# Reading the interface between a minibinder and an AraC/XylS-type protein

Our starting design was a helical minibinder of 86 residues, set against an HTH araC/xylS-type domain-containing protein from Streptosporangiaceae. Every structure and outcome here came from computation, and none was measured in an experiment.

The target sequence, which may be one domain of the protein: MIDSFVESIWVARPGISDADARRLSATADALIAACPEAAQPRSLGRPSEVRGRAHRYVSTHLRDPELSVTGVARHLGISVRALHLAFASEPETIGNLIRRLRLERARDDLLIERSERGLVAVVSRRWGFSGPASFARAFRREFGCSPVQWRRSKAILDQ

The starting binder: MSERKEALLAEATDYAVGGNPERERKARALLDRLASGRYSDDDLDDLELLAYNFDTPNFEEPLERARASGRSREAAEELLRAILRR

Predicted starting complex, target first:
Amino acid sequence: MIDSFVESIWVARPGISDADARRLSATADALIAACPEAAQPRSLGRPSEVRGRAHRYVSTHLRDPELSVTGVARHLGISVRALHLAFASEPETIGNLIRRLRLERARDDLLIERSERGLVAVVSRRWGFSGPASFARAFRREFGCSPVQWRRSKAILDQ
Amino acid sequence: MSERKEALLAEATDYAVGGNPERERKARALLDRLASGRYSDDDLDDLELLAYNFDTPNFEEPLERARASGRSREAAEELLRAILRR
């Protein structure tokens, strides 16, 4: 069901379009012949290839405050829905992936930031969080401690 | 809740997490709790994560108001409106 349903969605909606499925080669040729739009280079490809492209783009643009699911989909030449469907079988959505990767980078930055003044605000803004309170809640949920607790524990250990 | 609001919630759920029935069920249950006004702080954390999948602009201000107000019906309606506008 999921693979069959996802394959139906992968074929572009304004007609029969984008590449079908996980069965890539022989039967895709027959489907492409029946739907010229599906043969275009912007057709979806395998979900795993879409995910790989998305991950590379996200990783490269993680500091960009404008990074968004819509922007990723646009860069890949697919719809937002198609991008979400590529992540349907994964442990997390693409939105959650972006947030988690940002939290991991912020965690690393908390160890190297020299100034204590406005530490949480500076790091949270750097990685695209709207404010220190939302950043601190997300950080604690992801890592089990607050940003201040994390920095303090590592500073003590490194002395 | 109205038939139109029900349809909008179903569409939003399918848009953001479609293709995974478990995620769809969880997202829908979350949105239903929000609509009823019986949401928790954990529900707000989950909603913030869900909102990343919508690219919802200005979602964090309504979210912070909902946290500060507790379980305000007005705050819940504001959050739903922000999500459904996408």

Let's look at how it sat. The binder's first helix lay against target Val80, Arg81 and His84, while binder Asn20 and Arg23 reached the target backbone where that helix gave way to a loop. The third helix faced target Thr93, Arg99 and Arg141, and binder Asp55, just beyond it, met target Val69 and Thr70. The fourth helix ran past target Ser130 and Arg137.

A script chose the changes, making each on the best design so far.

## A16N

Replacing Ala16 in the binder's first helix with asparagine left the ranking about the same. The alanine's backbone had hydrogen-bonded to target His84, whereas asparagine only grazed His84 and Thr93. Binder Tyr52 also lost its packing against target Gly95 and its hydrogen bond to Arg99. These losses apparently cost little, and the starting design stayed.

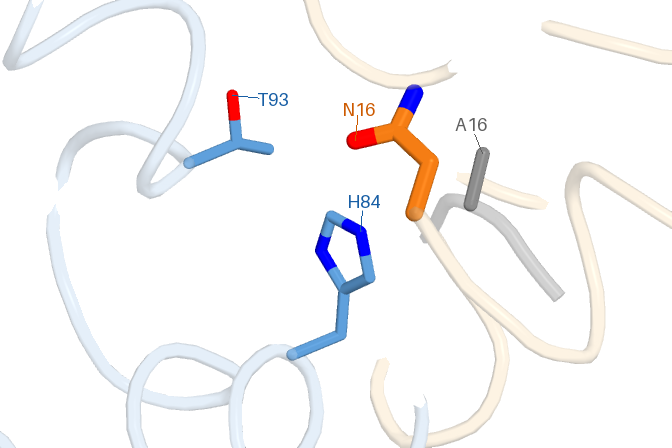
A16N beside target His84 and Thr93, with the old side chain in gray, the new one in orange and target residues in blue. Dashes in these pictures mark polar contacts in a single prediction; some don't hold up in repeat predictions, and the text doesn't count them.

## R23V

With valine in place of Arg23, in the binder's second helix, the variant ranked far lower. Arginine had hydrogen-bonded to the backbone of target Phe87, Ala88 and Glu90 and rested against Glu92 and Thr93. The variant could not be placed reliably. The end of a helix exposes carbonyl oxygens, and a short hydrocarbon presumably left them without a partner.

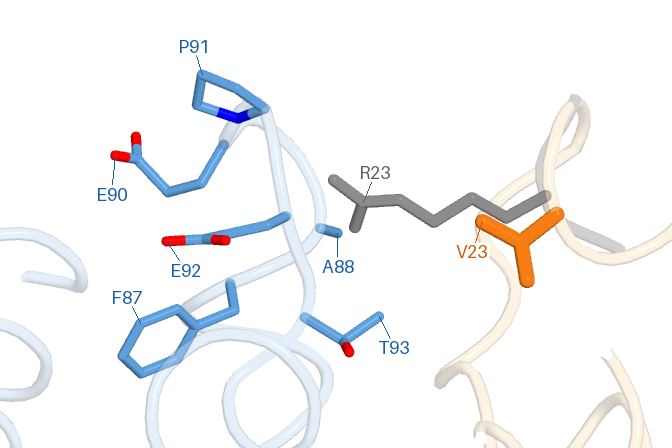
R23V laid onto the earlier design's pose, near target Phe87, Ala88 and Glu90 through Thr93.

## E60R

Changing Glu60 to arginine in the binder's fourth helix gave a variant that ranked lower. Glutamate had lain against target Ser130, and with arginine no dependable pose emerged. Since this helix also faced target Arg137, added positive charge may have been unwelcome.

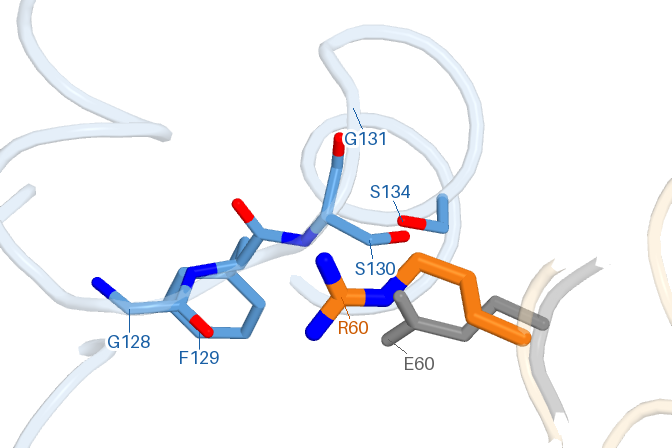
E60R overlaid on the earlier pose, with target Gly128 through Gly131 and Ser134.

## E64H

One turn along, binder Glu64 became histidine, and the variant ranked about level with the start. The salt bridge to target Arg137 disappeared, and histidine found no lasting partner. Meanwhile binder Tyr52 switched its hydrogen bond from target Arg99 to Arg102, and binder Asn53 gained one to target Asn96. Perhaps these compensated, or perhaps the bridge was worth little. Glutamate stayed.

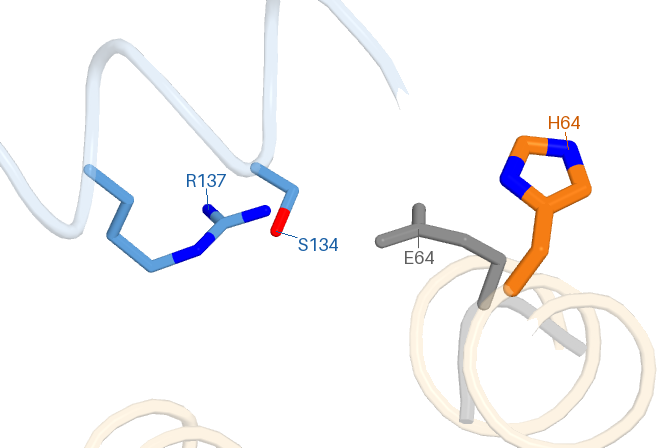
E64H next to target Ser134 and Arg137.

## N20H

Histidine at binder position 20, in the loop after the first helix, ranked far lower than the original asparagine. Asn20 had nestled against target Ala88 and hydrogen-bonded to its backbone. The variant had no trustworthy placement. Histidine can donate a hydrogen bond too, but its ring probably could not reproduce the small amide's geometry.

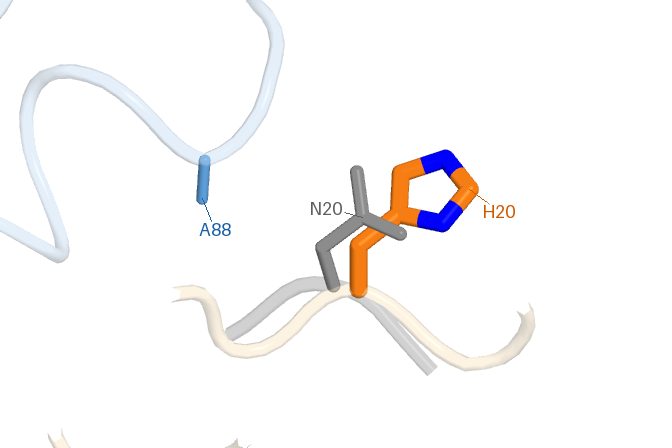
N20H placed on the earlier design's pose, beside target Ala88.

## V17F

When Val17 in the binder's first helix became phenylalanine, the design ranked higher. Valine had scarcely reached target Thr93, while the larger ring packed against it, and neighboring binder Ala16 now settled against target His84. The likely explanation was that the ring filled spare room and made this patch snugger. V17F was carried forward.

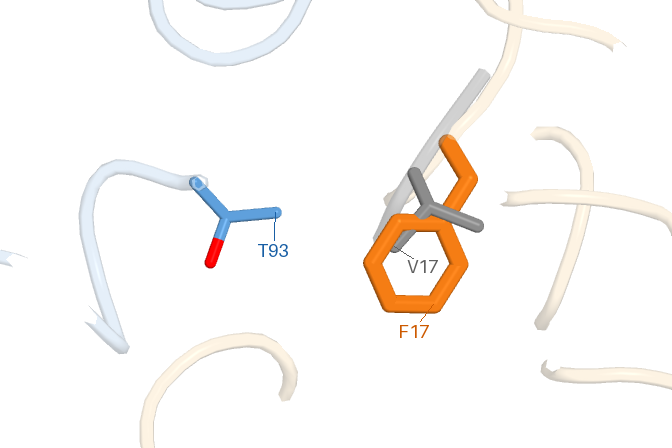
V17F and target Thr93, with the old binder laid onto the new pose.

## R23Y

Tyrosine replaced binder Arg23, and this variant ranked far below the best design so far. Where arginine had bonded to the backbone of target Phe87, Ala88 and Glu90, there was now no reliable arrangement to inspect. Size alone seemed insufficient: a rigid ring with a hydroxyl offers neither the positive charge nor the spread of donors in arginine's guanidinium group.

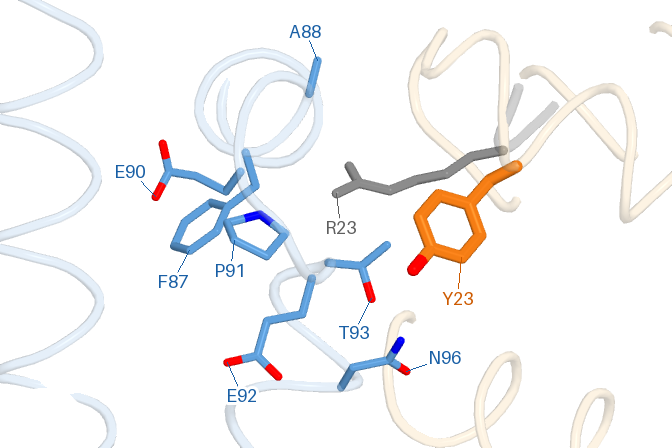
R23Y superimposed on the earlier pose, among target Phe87, Ala88, Glu90 through Thr93 and Asn96.

## R73P

Putting proline in place of Arg73, in the binder's fifth helix, produced a higher-ranking design. Neither residue kept any contact with the target, so the interface did not explain the gain. An effect on the binder's own shape was possible, since proline restricts the backbone. The change was kept alongside V17F.

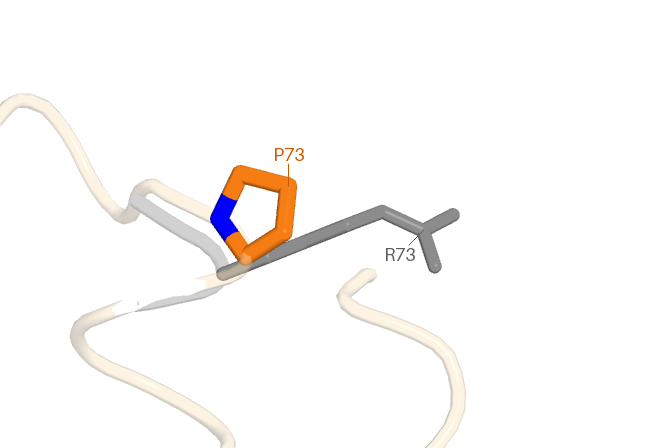
R73P, with no target residue close enough to be drawn.

## D46E

Lengthening Asp46 to glutamate in the binder's third helix moved the design higher in the ranking. Both acids formed a salt bridge with target Arg141, and the extra methylene may have let the charges meet more comfortably. The gain came even though binder Asp14 lost its backbone hydrogen bond to target Arg81 and binder Tyr52 drew away from target Ile98. Glu46 was retained.

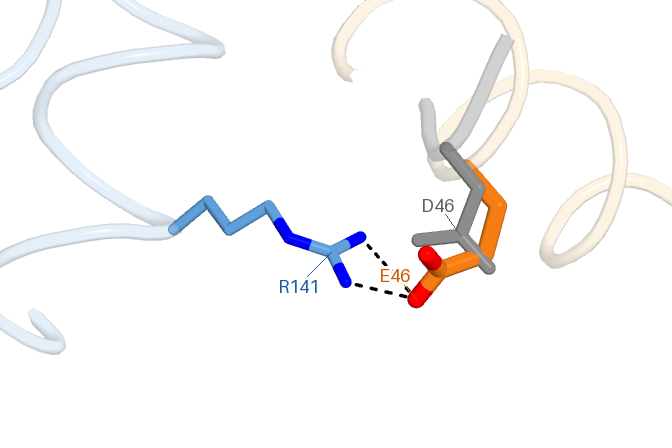
D46E facing target Arg141.

## L49E

A variant with glutamate for Leu49, on the same binder helix, ranked lower. Leucine had fitted against target Asn96, Arg99 and Arg141. Glutamate still touched Arg99 and formed a salt bridge with Arg141, but binder Glu46 lost its own bridge to that arginine. In effect, the new acid seemed to take its neighbor's partner while giving up packing. Remember that arginine has a hydrocarbon stem, which can suit leucine well.

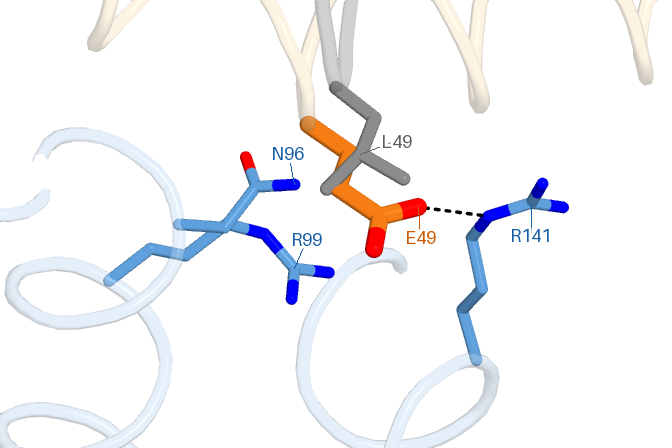
L49E among target Asn96, Arg99 and Arg141.

## N20L

Swapping binder Asn20 for leucine sent the design far lower in the ranking, with no convincing pose. Leucine is close to asparagine in size, but its side chain cannot hydrogen-bond to the backbone of target Ala88. Taken with the histidine variant, this suggested that the position needed both a compact shape and a donor.

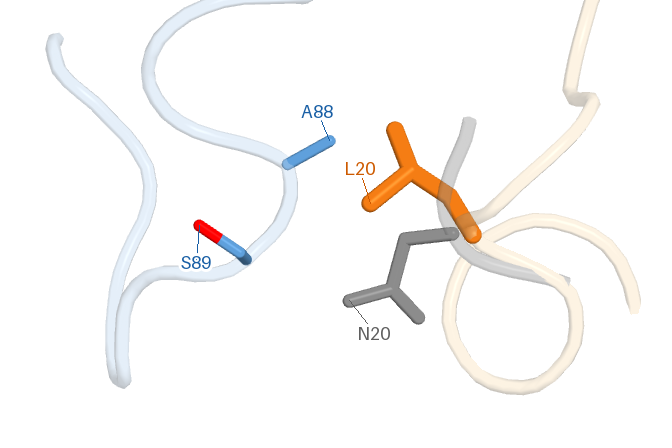
N20L set onto the earlier pose, near target Ala88 and Ser89.

## R23K

With lysine for binder Arg23, the variant ranked far lower. In the best design so far, arginine bonded to the backbone of target Phe87 and Glu90 and lay along Glu92 and Thr93. Lysine kept the charge, yet the binder's placement became uncertain. Valine, tyrosine and lysine together pointed to the flat guanidinium group, which can span separate carbonyls, as the feature that mattered.

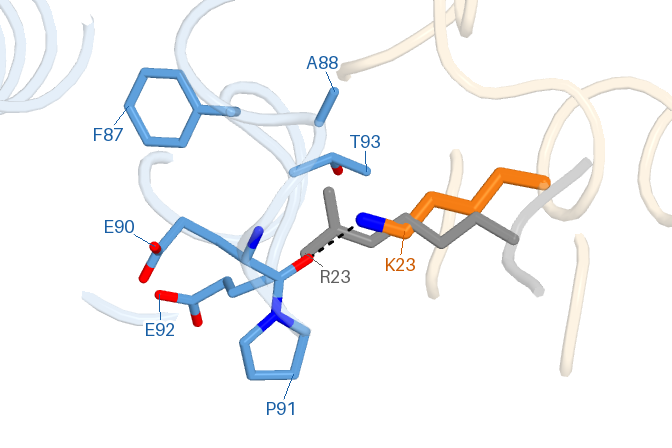
R23K with target Phe87, Ala88 and Glu90 through Thr93.

## A16N alongside V17F, D46E and R73P

Asparagine again replaced binder Ala16, and this time the variant ranked far lower. Alanine had by now been packing against target His84. Asparagine made a backbone hydrogen bond to it instead, and binder Asp55 lost its packing with target Ser68.

Why would a once neutral change become costly? The alanine's packing had appeared with Phe17, so the snugger patch may have left less room, although the other retained changes could not be ruled out.

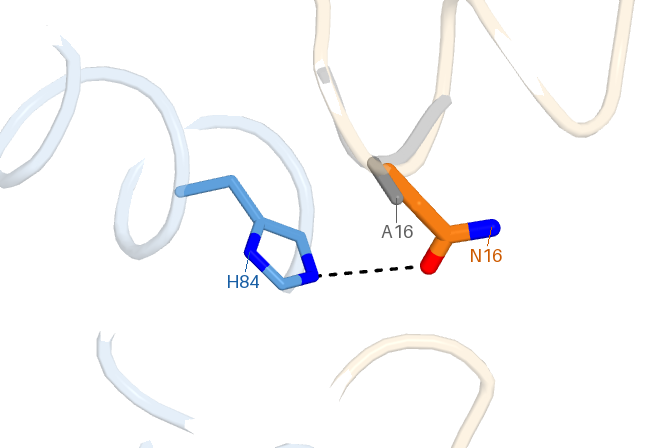
A16N beside target His84, with the old binder overlaid on the new pose.

## D55Y

Tyrosine at binder position 55, in the loop after the third helix, ranked far lower than aspartate. Asp55 had tucked against target Ser68 and Val69, hydrogen-bonding to the backbone of Val69 and Thr70 and to the Thr70 side chain. Tyrosine merely brushed Thr70. A small carboxylate suits the exposed backbone NH groups at the start of a helix, and losing that cap was the probable cause.

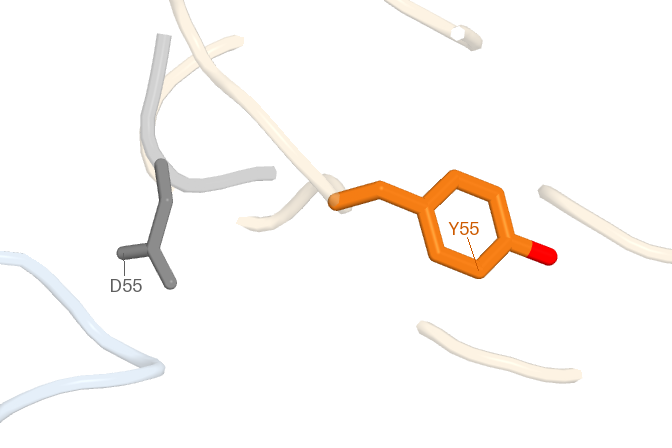
D55Y with the old binder laid onto the new pose and no target residue near enough to draw.

## K5L

Lys5, early in the binder's first helix, became leucine, and the design ranked higher. Neither side chain had a steady target partner, but contacts shifted elsewhere. Binder Glu48 gained a hydrogen bond to target Ser134. Binder Phe59 came against target Ser130 and bonded to it through its own backbone, while binder Glu60 lost a hydrogen bond to that serine. Leucine may have altered how the binder's helices settled together, though any such effect was indirect. K5L was carried forward.

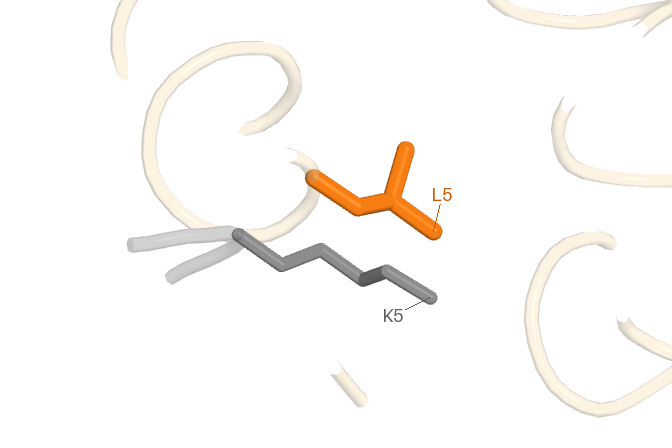
K5L, with no target residue within drawing range.

## E46R

Reversing the charge at binder position 46, from glutamate to arginine, left the variant ranked far lower. The salt bridge with target Arg141 vanished, and the new side chain found no stable contact. Binder Phe59 and Glu60 also lost their backbone hydrogen bonds to target Ser130. Both acids had paired with Arg141, so repulsion between like charges was a natural reading.

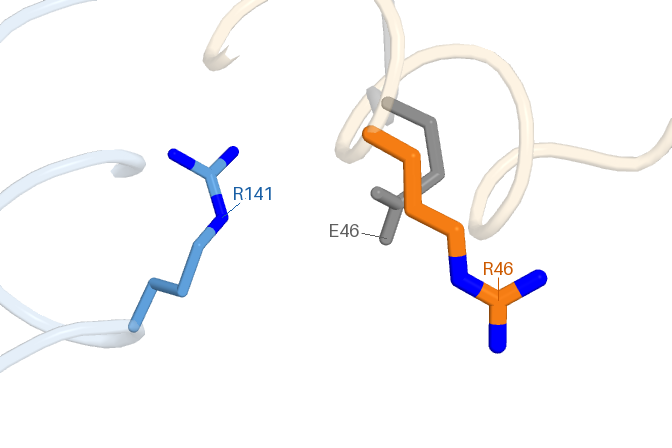
E46R near target Arg141.

## A16K

The variant carrying lysine in place of binder Ala16 ranked far below the best design so far. Lysine still lay against target His84, but binder Asn53 lost its backbone hydrogen bond to that histidine. Farther off, binder Glu48 lost its packing with target Ser134 and its salt bridge to Arg137. As with the later asparagine variant, a larger residue may have nudged the binder out of its seat.

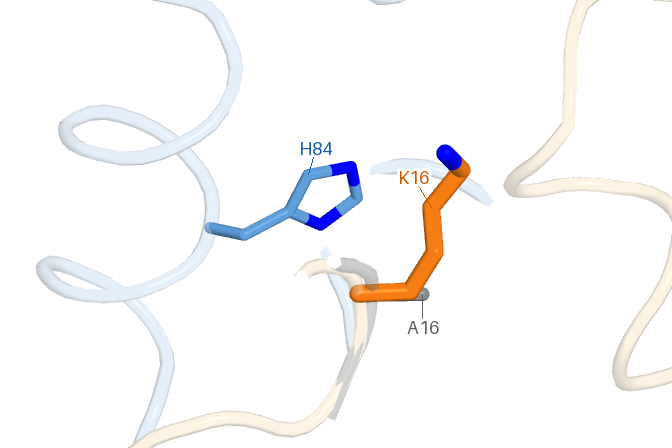
A16K next to target His84.

## N53L

Leucine replaced Asn53 in the binder's third helix, and the result ranked far lower. Asparagine had sat against target His84 and Thr93, bonding to His84 through its backbone and to Thr93 through its side chain. No credible pose was found for the variant. Similar bulk apparently could not stand in for the polar amide.

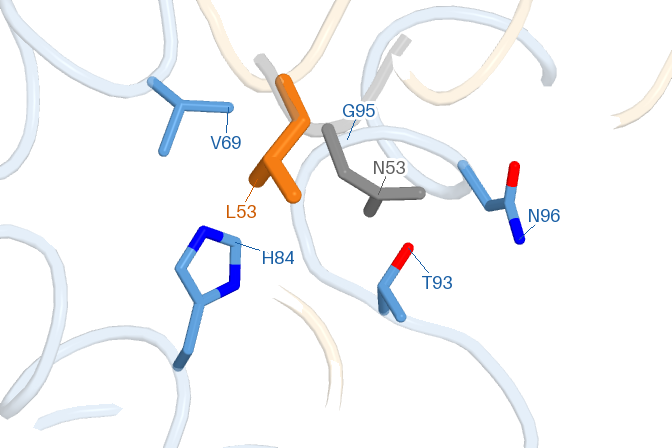
N53L among target Val69, His84, Thr93, Gly95 and Asn96.

## K5L, V17F, D46E and R73P together

The best design overall carried these four changes. It ranked far higher than the start, and its interface was predicted with confidence.

Its sequence: MSERLEALLAEATDYAFGGNPERERKARALLDRLASGRYSDDDLDELELLAYNFDTPNFEEPLERARASGRSPEAAEELLRAILRR

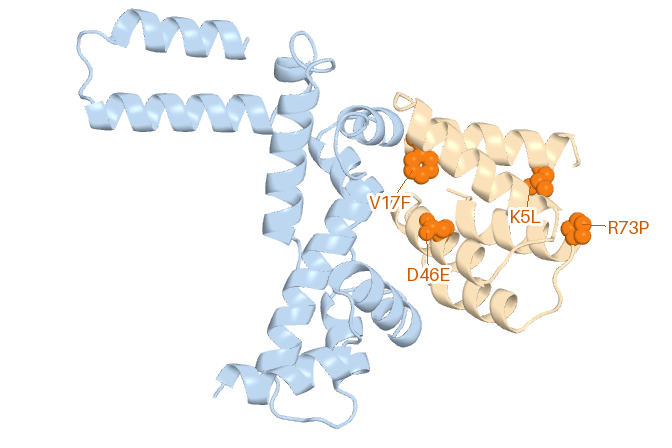
The whole final complex, with the target in pale blue, the binder in pale orange and the side chains changed by K5L, V17F, D46E and R73P as orange spheres.

So what did this target want from a binder? Above all, the predictions favored polar side chains matched to its exposed backbone: binder Arg23 and Asn20 at the helix end around target Ala88, and binder Asp55 at the helix start at target Val69 and Thr70. Around target His84 and Thr93, they favored a close fit made from the binder's small Ala16, aromatic Phe17 and amide-bearing Asn53.

Opposite target Arg141, they preferred an acid at binder position 46, glutamate over aspartate, with nonpolar Leu49 packing beside it. The salt bridge from binder Glu64 appeared more dispensable. Away from the interface, binder Leu5 and Pro73 were favored for reasons that remained uncertain.

The predictions argued against arginine at binder positions 46 and 60, a competing acid at 49, and a larger residue at 16 once that patch was closely packed. They also disfavored every replacement tried at 20, 23, 53 and 55, even those that preserved charge or approximate size.